The target was a DUF3060 domain-containing protein from an unclassified Acinetobacter, possibly one domain of a larger protein. Its site was a surface of beta strands and adjoining loops, mixing polar, charged and aromatic side chains.

Target sequence: MTHSQIIISSPDTVASYDCAGRSVNIPAPDSRITLKGSCPMITIAGPNTTVYVESVNKINIYGPNSKVYYQKSTHPSRQVSINAVGPGSAAYKR

The binder was a 123-residue nanobody, numbered sequentially along its chain.

Starting sequence: QVQLVESGGGLAKPGGSLRLSCVATGTSFDIFLMGWYRQAPGKDRELVAEITFDGLISYADSVKGRFTISRDDAKNAVYLQMSDLKSEDTAVYYCNILAVLRGRRPSDIDEYWGQGTRVTVSS

Computed backbone of the complex, before any changes:
Amino acid sequence: MTHSQIIISSPDTVASYDCAGRSVNIPAPDSRITLKGSCPMITIAGPNTTVYVESVNKINIYGPNSKVYYQKSTHPSRQVSINAVGPGSAAYKR
Amino acid sequence: QVQLVESGGGLAKPGGSLRLSCVATGTSFDIFLMGWYRQAPGKDRELVAEITFDGLISYADSVKGRFTISRDDAKNAVYLQMSDLKSEDTAVYYCNILAVLRGRRPSDIDEYWGQGTRVTVSS
């Protein structure tokens, strides 16, 4: 079990992170985030934010107009779980 | 608007090399993600390689060690160096860009595709 979490809270963040098995929480609005490595869970509370993630299991999008682009599942036998709640939010497989 | 111009396709023999180029032109834009997809006859389009604005690179397993993606930010260009080509690499290769037009919100990202460049590897 990973005991740490990546938290990205500053508005207008343009950055990349190696998840290294950590979950990611993004309250930041208006951001463009790239996530490398295994990122079991991504939660986006911030609006107008776009995330690219290489490997993920669960994607939760609460921020309006926020989007996730993902490559593959961290679990080879399971599809990525997507909960896109915010209006205009979506996740797209690359 | 963003327009993509691909070049570099053609005929190669097994074991040969080709270099694909894609240049993005148009109104001012910021590129979030650039990449190459391919589609063989009767098959779904598949990702070959992609590179993010800050240099994160991903490859399809079938091309790792043989293909190299790179970019030239000054030219808004992305390249695919294809080496050790195999017959299974035969496909139309498409440049793909995710970009936001200047003045738009980061979430107003749009997807752009080139017209495709054909690569044929024949033995």

All structures were predicted, and every outcome reflects a score computed from them, with no binding measured. Each step made one or two swaps in the template, meaning the best binder up to that point.

## Step 1: Asp54 and Leu56

CDR2 received tyrosine in place of Asp54 and arginine in place of Leu56. The aspartate had hydrogen-bonded to target Ser16, and the leucine had rested against target Thr34 and Lys36. By the score, the pair was far inferior and was dropped. No reliable pose emerged. Lost hydrogen bonding or repulsion between arginine and lysine could have been responsible, but the swaps were not separated.

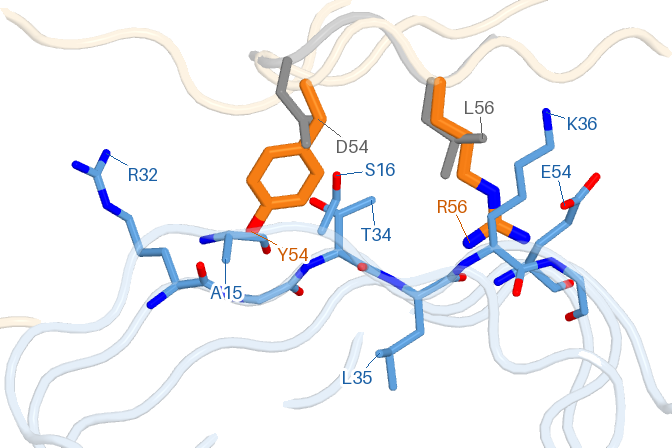
Tyr54 and Arg56 are laid onto the template's pose near target Ser16, Thr34 and Lys36, with old side chains gray, new ones orange and target residues blue. Throughout, dashed lines are the polar contacts of just the one model drawn; the text counts only contacts that most of the models share.

## Step 2: Val100

Isoleucine went in place of Val100, a CDR3 residue that only grazed target Arg32. The variant was superior by the score and became the template. Ile100 now packed against Arg32, probably because its extra carbon closed a gap. In CDR2, Phe53 also reached target Arg32, and Asp54 gained a hydrogen bond to target Thr34.

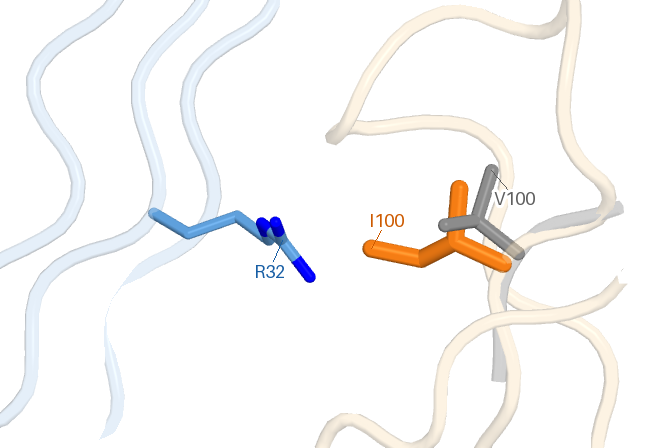
Isoleucine in place of Val100 is shown beside target Arg32.

## Step 3: Leu98

This step put methionine in place of Leu98, which lay in CDR3 against target Tyr69. It proved inferior by the score, so leucine stayed. Methionine touched both Tyr69 and target Arg94, but the two CDR2 contacts just gained disappeared. The longer, more flexible chain may have shifted how the binder sat.

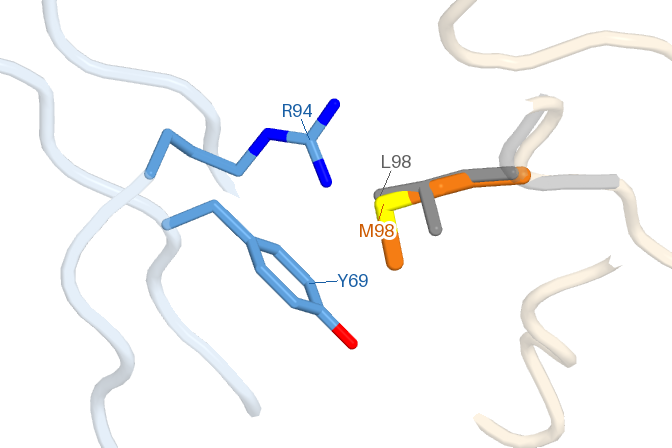
Methionine in place of Leu98 appears with target Tyr69 and Arg94.

## Step 4: Ser107 and Ile109

CDR3 took threonine in place of Ser107 and tyrosine in place of Ile109. The serine had touched target Asn48 and Asn65, hydrogen-bonding to the latter's backbone, while the isoleucine had leaned on target Thr50 and Tyr69. The result was far inferior by the score and was discarded. Its placement was too uncertain to read contacts. Both swaps added bulk, and either might have crowded the loop.

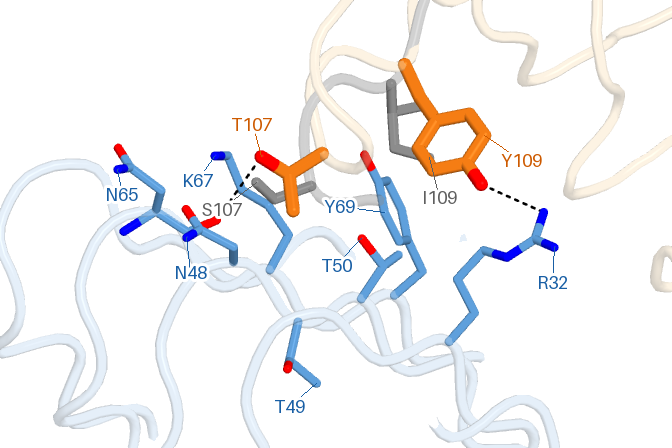
Thr107 and Tyr109 are shown among target Asn48, Thr50, Asn65 and Tyr69.

## Step 5: Ser107

Glycine in place of Ser107 removed the side chain that met target Asn48 and Asn65. This design was superior by the score and was carried forward. The glycine's backbone hydrogen-bonded to target Lys67 and to the backbone of Asn48. Binder Asp108 picked up a hydrogen bond to Asn65 and binder Phe32 reached target Val51, although binder Arg105 lost its hydrogen bond to Asn48. Glycine's small size and flexibility probably let the main chain settle against the target.

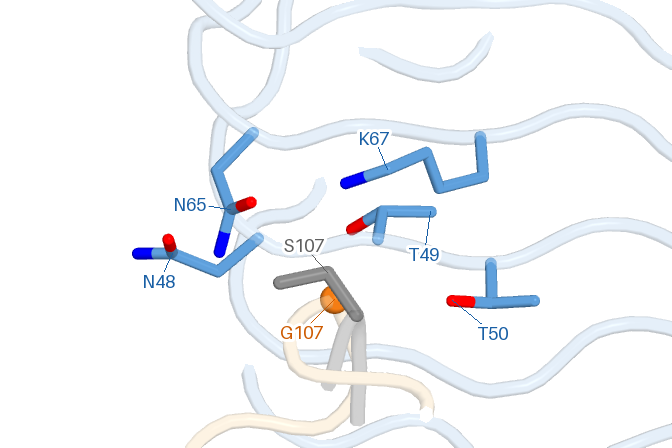
Glycine in place of Ser107 is drawn with target Asn48, Asn65 and Lys67.

## Step 6: Phe32

In CDR1, methionine was tried in place of Phe32, whose ring lay against target Arg32, Thr50, Val51 and Tyr52. The score rated it far inferior, and the template stood. No dependable pose was found, suggesting that a flexible chain could not stand in for a broad, flat ring.

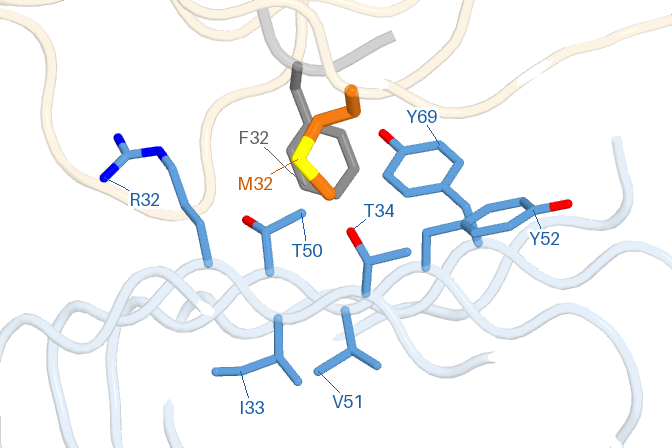
Methionine in place of Phe32 is shown near target Arg32, Thr50, Val51 and Tyr52.

## Step 7: Arg105

Tyrosine went in place of Arg105, a CDR3 residue touching target Asn48. Inferior by the score, it was not kept. The tyrosine contacted both Asn48 and target Asp30, and Gly107 gained a backbone hydrogen bond to target Thr50. These added contacts did not explain the decline, though a rigid ring may have suited this polar patch poorly.

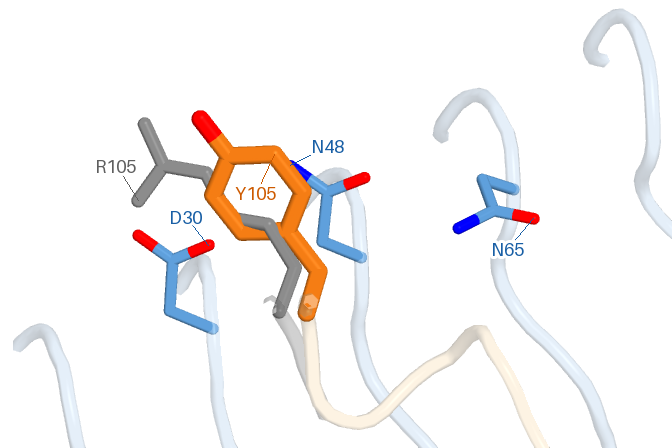
Tyrosine in place of Arg105 appears beside target Asp30 and Asn48.

## Step 8: Thr52

Alanine in place of Thr52 shortened a CDR2 side chain that rested on target Tyr52. The swap was superior by the score and entered the template. Alanine kept that contact, while neighboring Phe53 spread onto target Ile33 and Thr34, and Leu98 reached target Arg94. Binder Tyr37 lost a hydrogen bond to Arg94, and Leu56 left target Thr34. The smaller residue may have let CDR2 fit more closely.

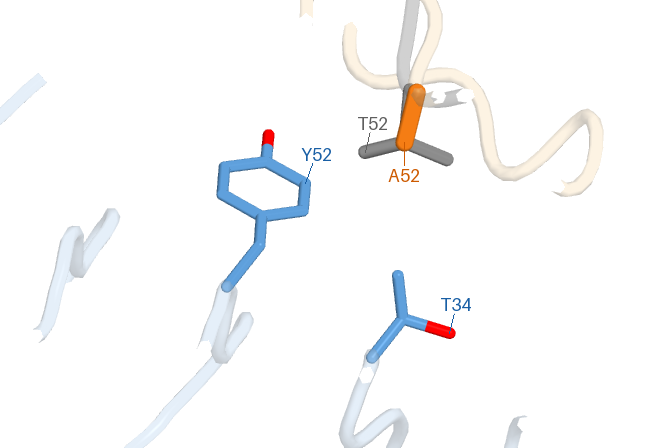
Alanine in place of Thr52 is shown with target Thr34 and Tyr52.

## Step 9: Pro106

CDR3 received isoleucine in place of Pro106. The proline had packed against target Asp30, Ser31 and Arg32, with its backbone hydrogen-bonded to target Thr50. The variant came out far inferior by the score and was set aside. Isoleucine retained only Asp30, Gly107 lost its backbone bond to target Asn48, and binder Ser58 left target Gln71. A hydrophobic side chain branching next to the backbone probably displaced the loop.

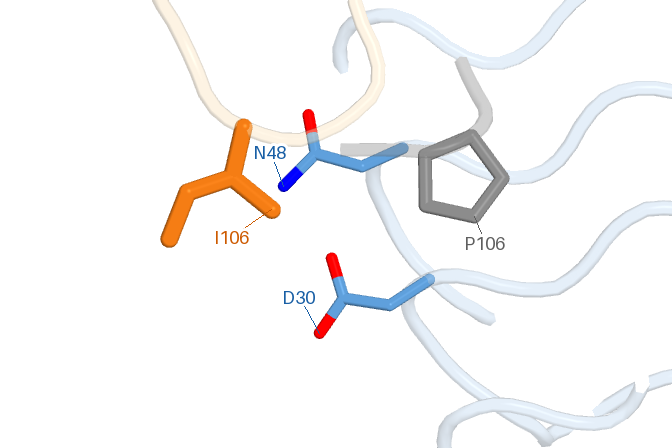
Isoleucine in place of Pro106 is shown near target Asp30 and Asn48, with the old binder laid onto the new pose.

## Step 10: Leu98

Arginine was put in place of Leu98, which by now touched both target Tyr69 and Arg94. By the score this was far inferior, and leucine remained. The complex could not be placed with confidence. A positive charge beside the target's arginine was a likely cause, along with the loss of leucine's compact shape.

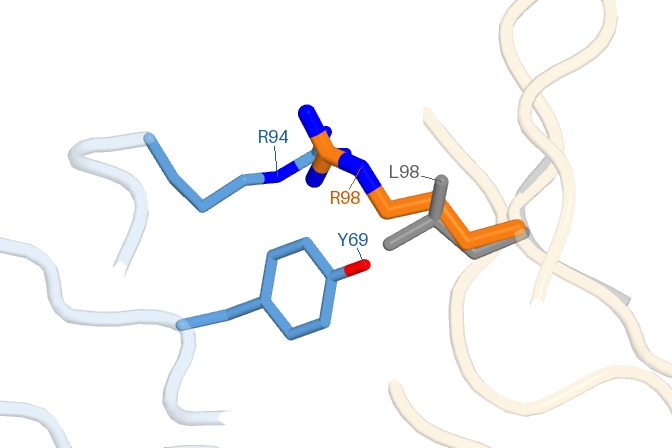
Arginine in place of Leu98 is laid onto the template's pose beside target Tyr69 and Arg94.

## Step 11: Arg105

Serine in place of Arg105 shortened the CDR3 side chain lying against target Asn48. The score was essentially unchanged, and the template kept arginine. Serine still touched Asn48, though Ile109 lost contact with target Thr50. Positive charge therefore seemed dispensable here, and tyrosine's earlier cost more likely came from its ring.

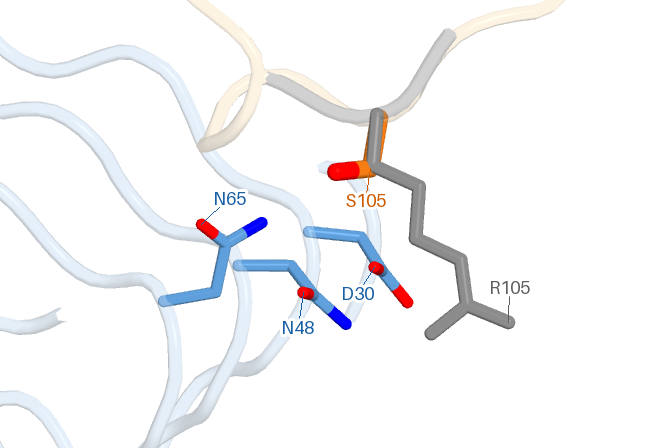
Serine in place of Arg105 is drawn with target Asp30, Asn48 and Asn65.

## Step 12: Asp30 and Ser58

The binder took glutamine in place of Asp30 in CDR1 and asparagine in place of Ser58 in CDR2. The aspartate had only brushed target Arg32, while the serine had touched and hydrogen-bonded to target Gln71. Together they were superior by the score, and both were adopted. Glutamine remained marginal, and asparagine touched Gln71 without the hydrogen bond. Binder Glu50 also lost its bond to Gln71, Leu33 left target Arg94, and Leu56 left target Glu54. The contacts did not explain the gain, and neither swap could be credited alone.

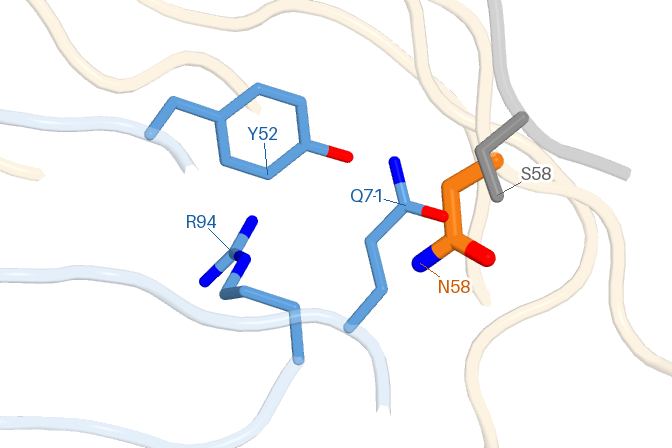
Asparagine in place of Ser58 appears with target Tyr52, Gln71 and Arg94.

## Step 13: Leu56 and Gly107

Methionine went in place of Leu56 in CDR2, and threonine in place of Gly107 in CDR3. The leucine had packed against target Lys36 and Tyr52, and the glycine's backbone had bonded to target Asn48 and Lys67. Far inferior by the score, the pair was dropped. No trustworthy pose resulted. Threonine at 107 had also featured in step 4, which cast suspicion on it, but it was never tested alone.

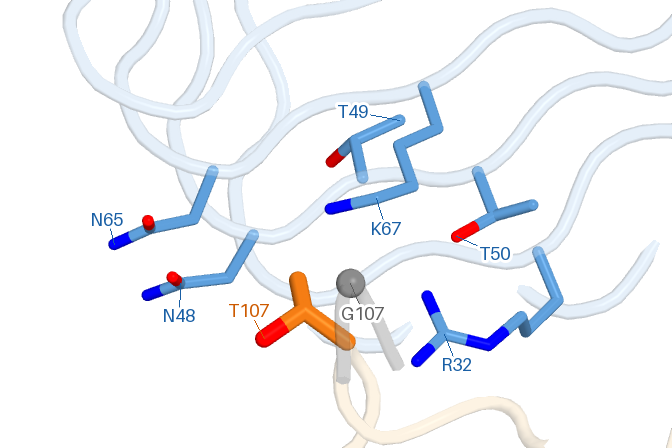
Threonine in place of Gly107 is shown near target Asn48, Asn65 and Lys67.

## Step 14: Gly107

Tyrosine in place of Gly107 put a ring where the CDR3 backbone hydrogen-bonded to target Asn48 and Lys67. The design was far inferior by the score, so glycine stayed. Both bonds vanished, and tyrosine merely skimmed target Asp30 and Asn48. Binder Arg105 lost Asn48 and its salt bridge to target Asp30, while Leu98 left target Arg94. The ring apparently pushed the loop away.

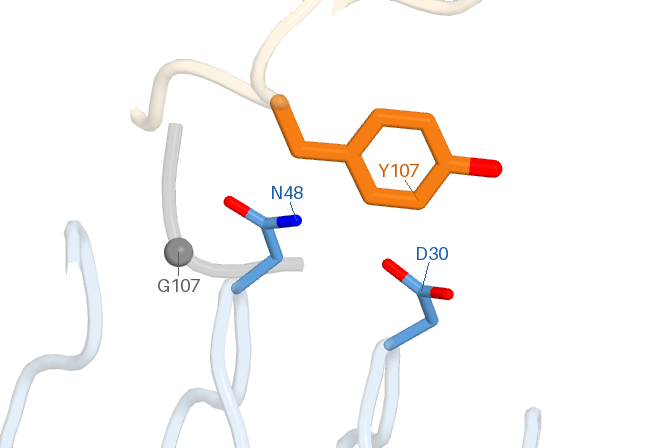
Tyrosine in place of Gly107 is shown near target Asp30 and Asn48, with the old binder laid onto the new pose.

## Step 15: Phe32

Leucine was tried in place of Phe32, the CDR1 ring contacting target Arg32, Thr50, Val51 and Tyr52. It was far inferior by the score and went no further. As with methionine, no credible pose formed, implying that hydrophobicity alone was insufficient and the aromatic shape mattered.

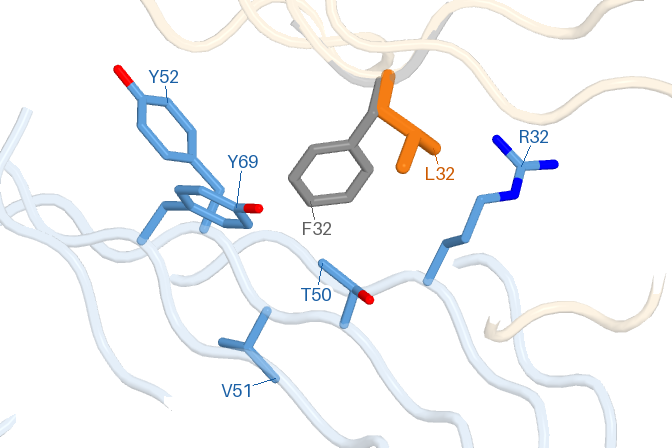
Leucine in place of Phe32 is laid onto the template's pose among target Arg32, Thr50, Val51 and Tyr52.

## Step 16: Pro106

Asparagine went in place of Pro106, which sat in CDR3 against target Asp30, Ser31 and Arg32 and made a backbone bond to target Thr50. By the score the two were about level, and proline was retained. Asparagine preserved all those contacts and added hydrogen bonds to Arg32 and the backbone of Asp30. Binder Gln30 also bonded to Arg32, and Asp54 packed against target Ser16. The new bonds may only have offset the loss of proline's rigidity.

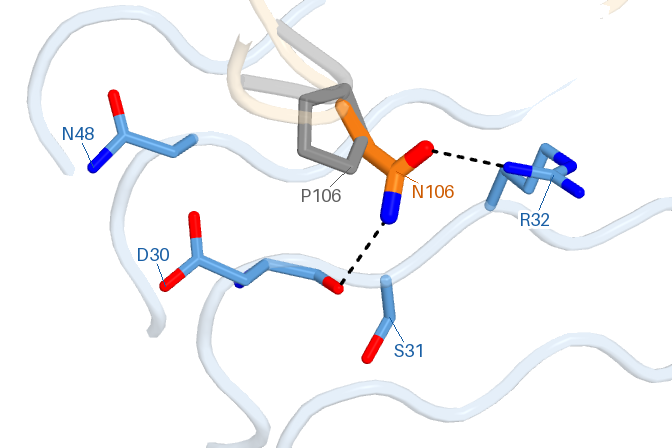
Asparagine in place of Pro106 appears with target Asp30, Ser31 and Arg32.

## The resulting design

The best design came from step 12 and carried Gln30, Ala52, Asn58, Ile100 and Gly107. It was far superior to the start by the score, with a confidently predicted interface.

Final sequence: QVQLVESGGGLAKPGGSLRLSCVATGTSFQIFLMGWYRQAPGKDRELVAEIAFDGLINYADSVKGRFTISRDDAKNAVYLQMSDLKSEDTAVYYCNILAILRGRRPGDIDEYWGQGTRVTVSS

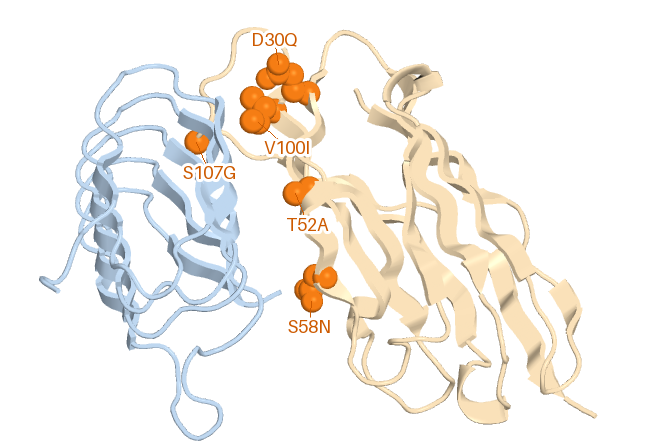
The final complex shows the target in pale blue, the binder in pale orange and side chains differing from the start as orange spheres.

The predictions favored a hydrophobic center on the binder: an aromatic ring at Phe32 against target Arg32 and Tyr52, leucine at 98 against target Tyr69 and Arg94, and isoleucine at 100 against target Arg32. Small residues suited the close approaches, with alanine at 52 beside Phe53 and glycine at 107. Position 106 accepted proline or asparagine, and 105 accepted arginine or serine.

Around that center, binder Glu50 formed a salt bridge with target Arg94, which also hydrogen-bonded to binder Tyr37 and Asn96; these binder residues were never varied. Asp54, Leu56 and Ile109 were changed only in pairs, leaving their individual needs unsettled, and Gln30 and Asn58 were supported only together.

The predictions disfavored methionine or leucine at 32, methionine and especially arginine at 98, tyrosine at 105, isoleucine at 106 and bulk at 107. Overall, they favored preserving the ring at 32 and letting the CDR3 backbone lie close against the target.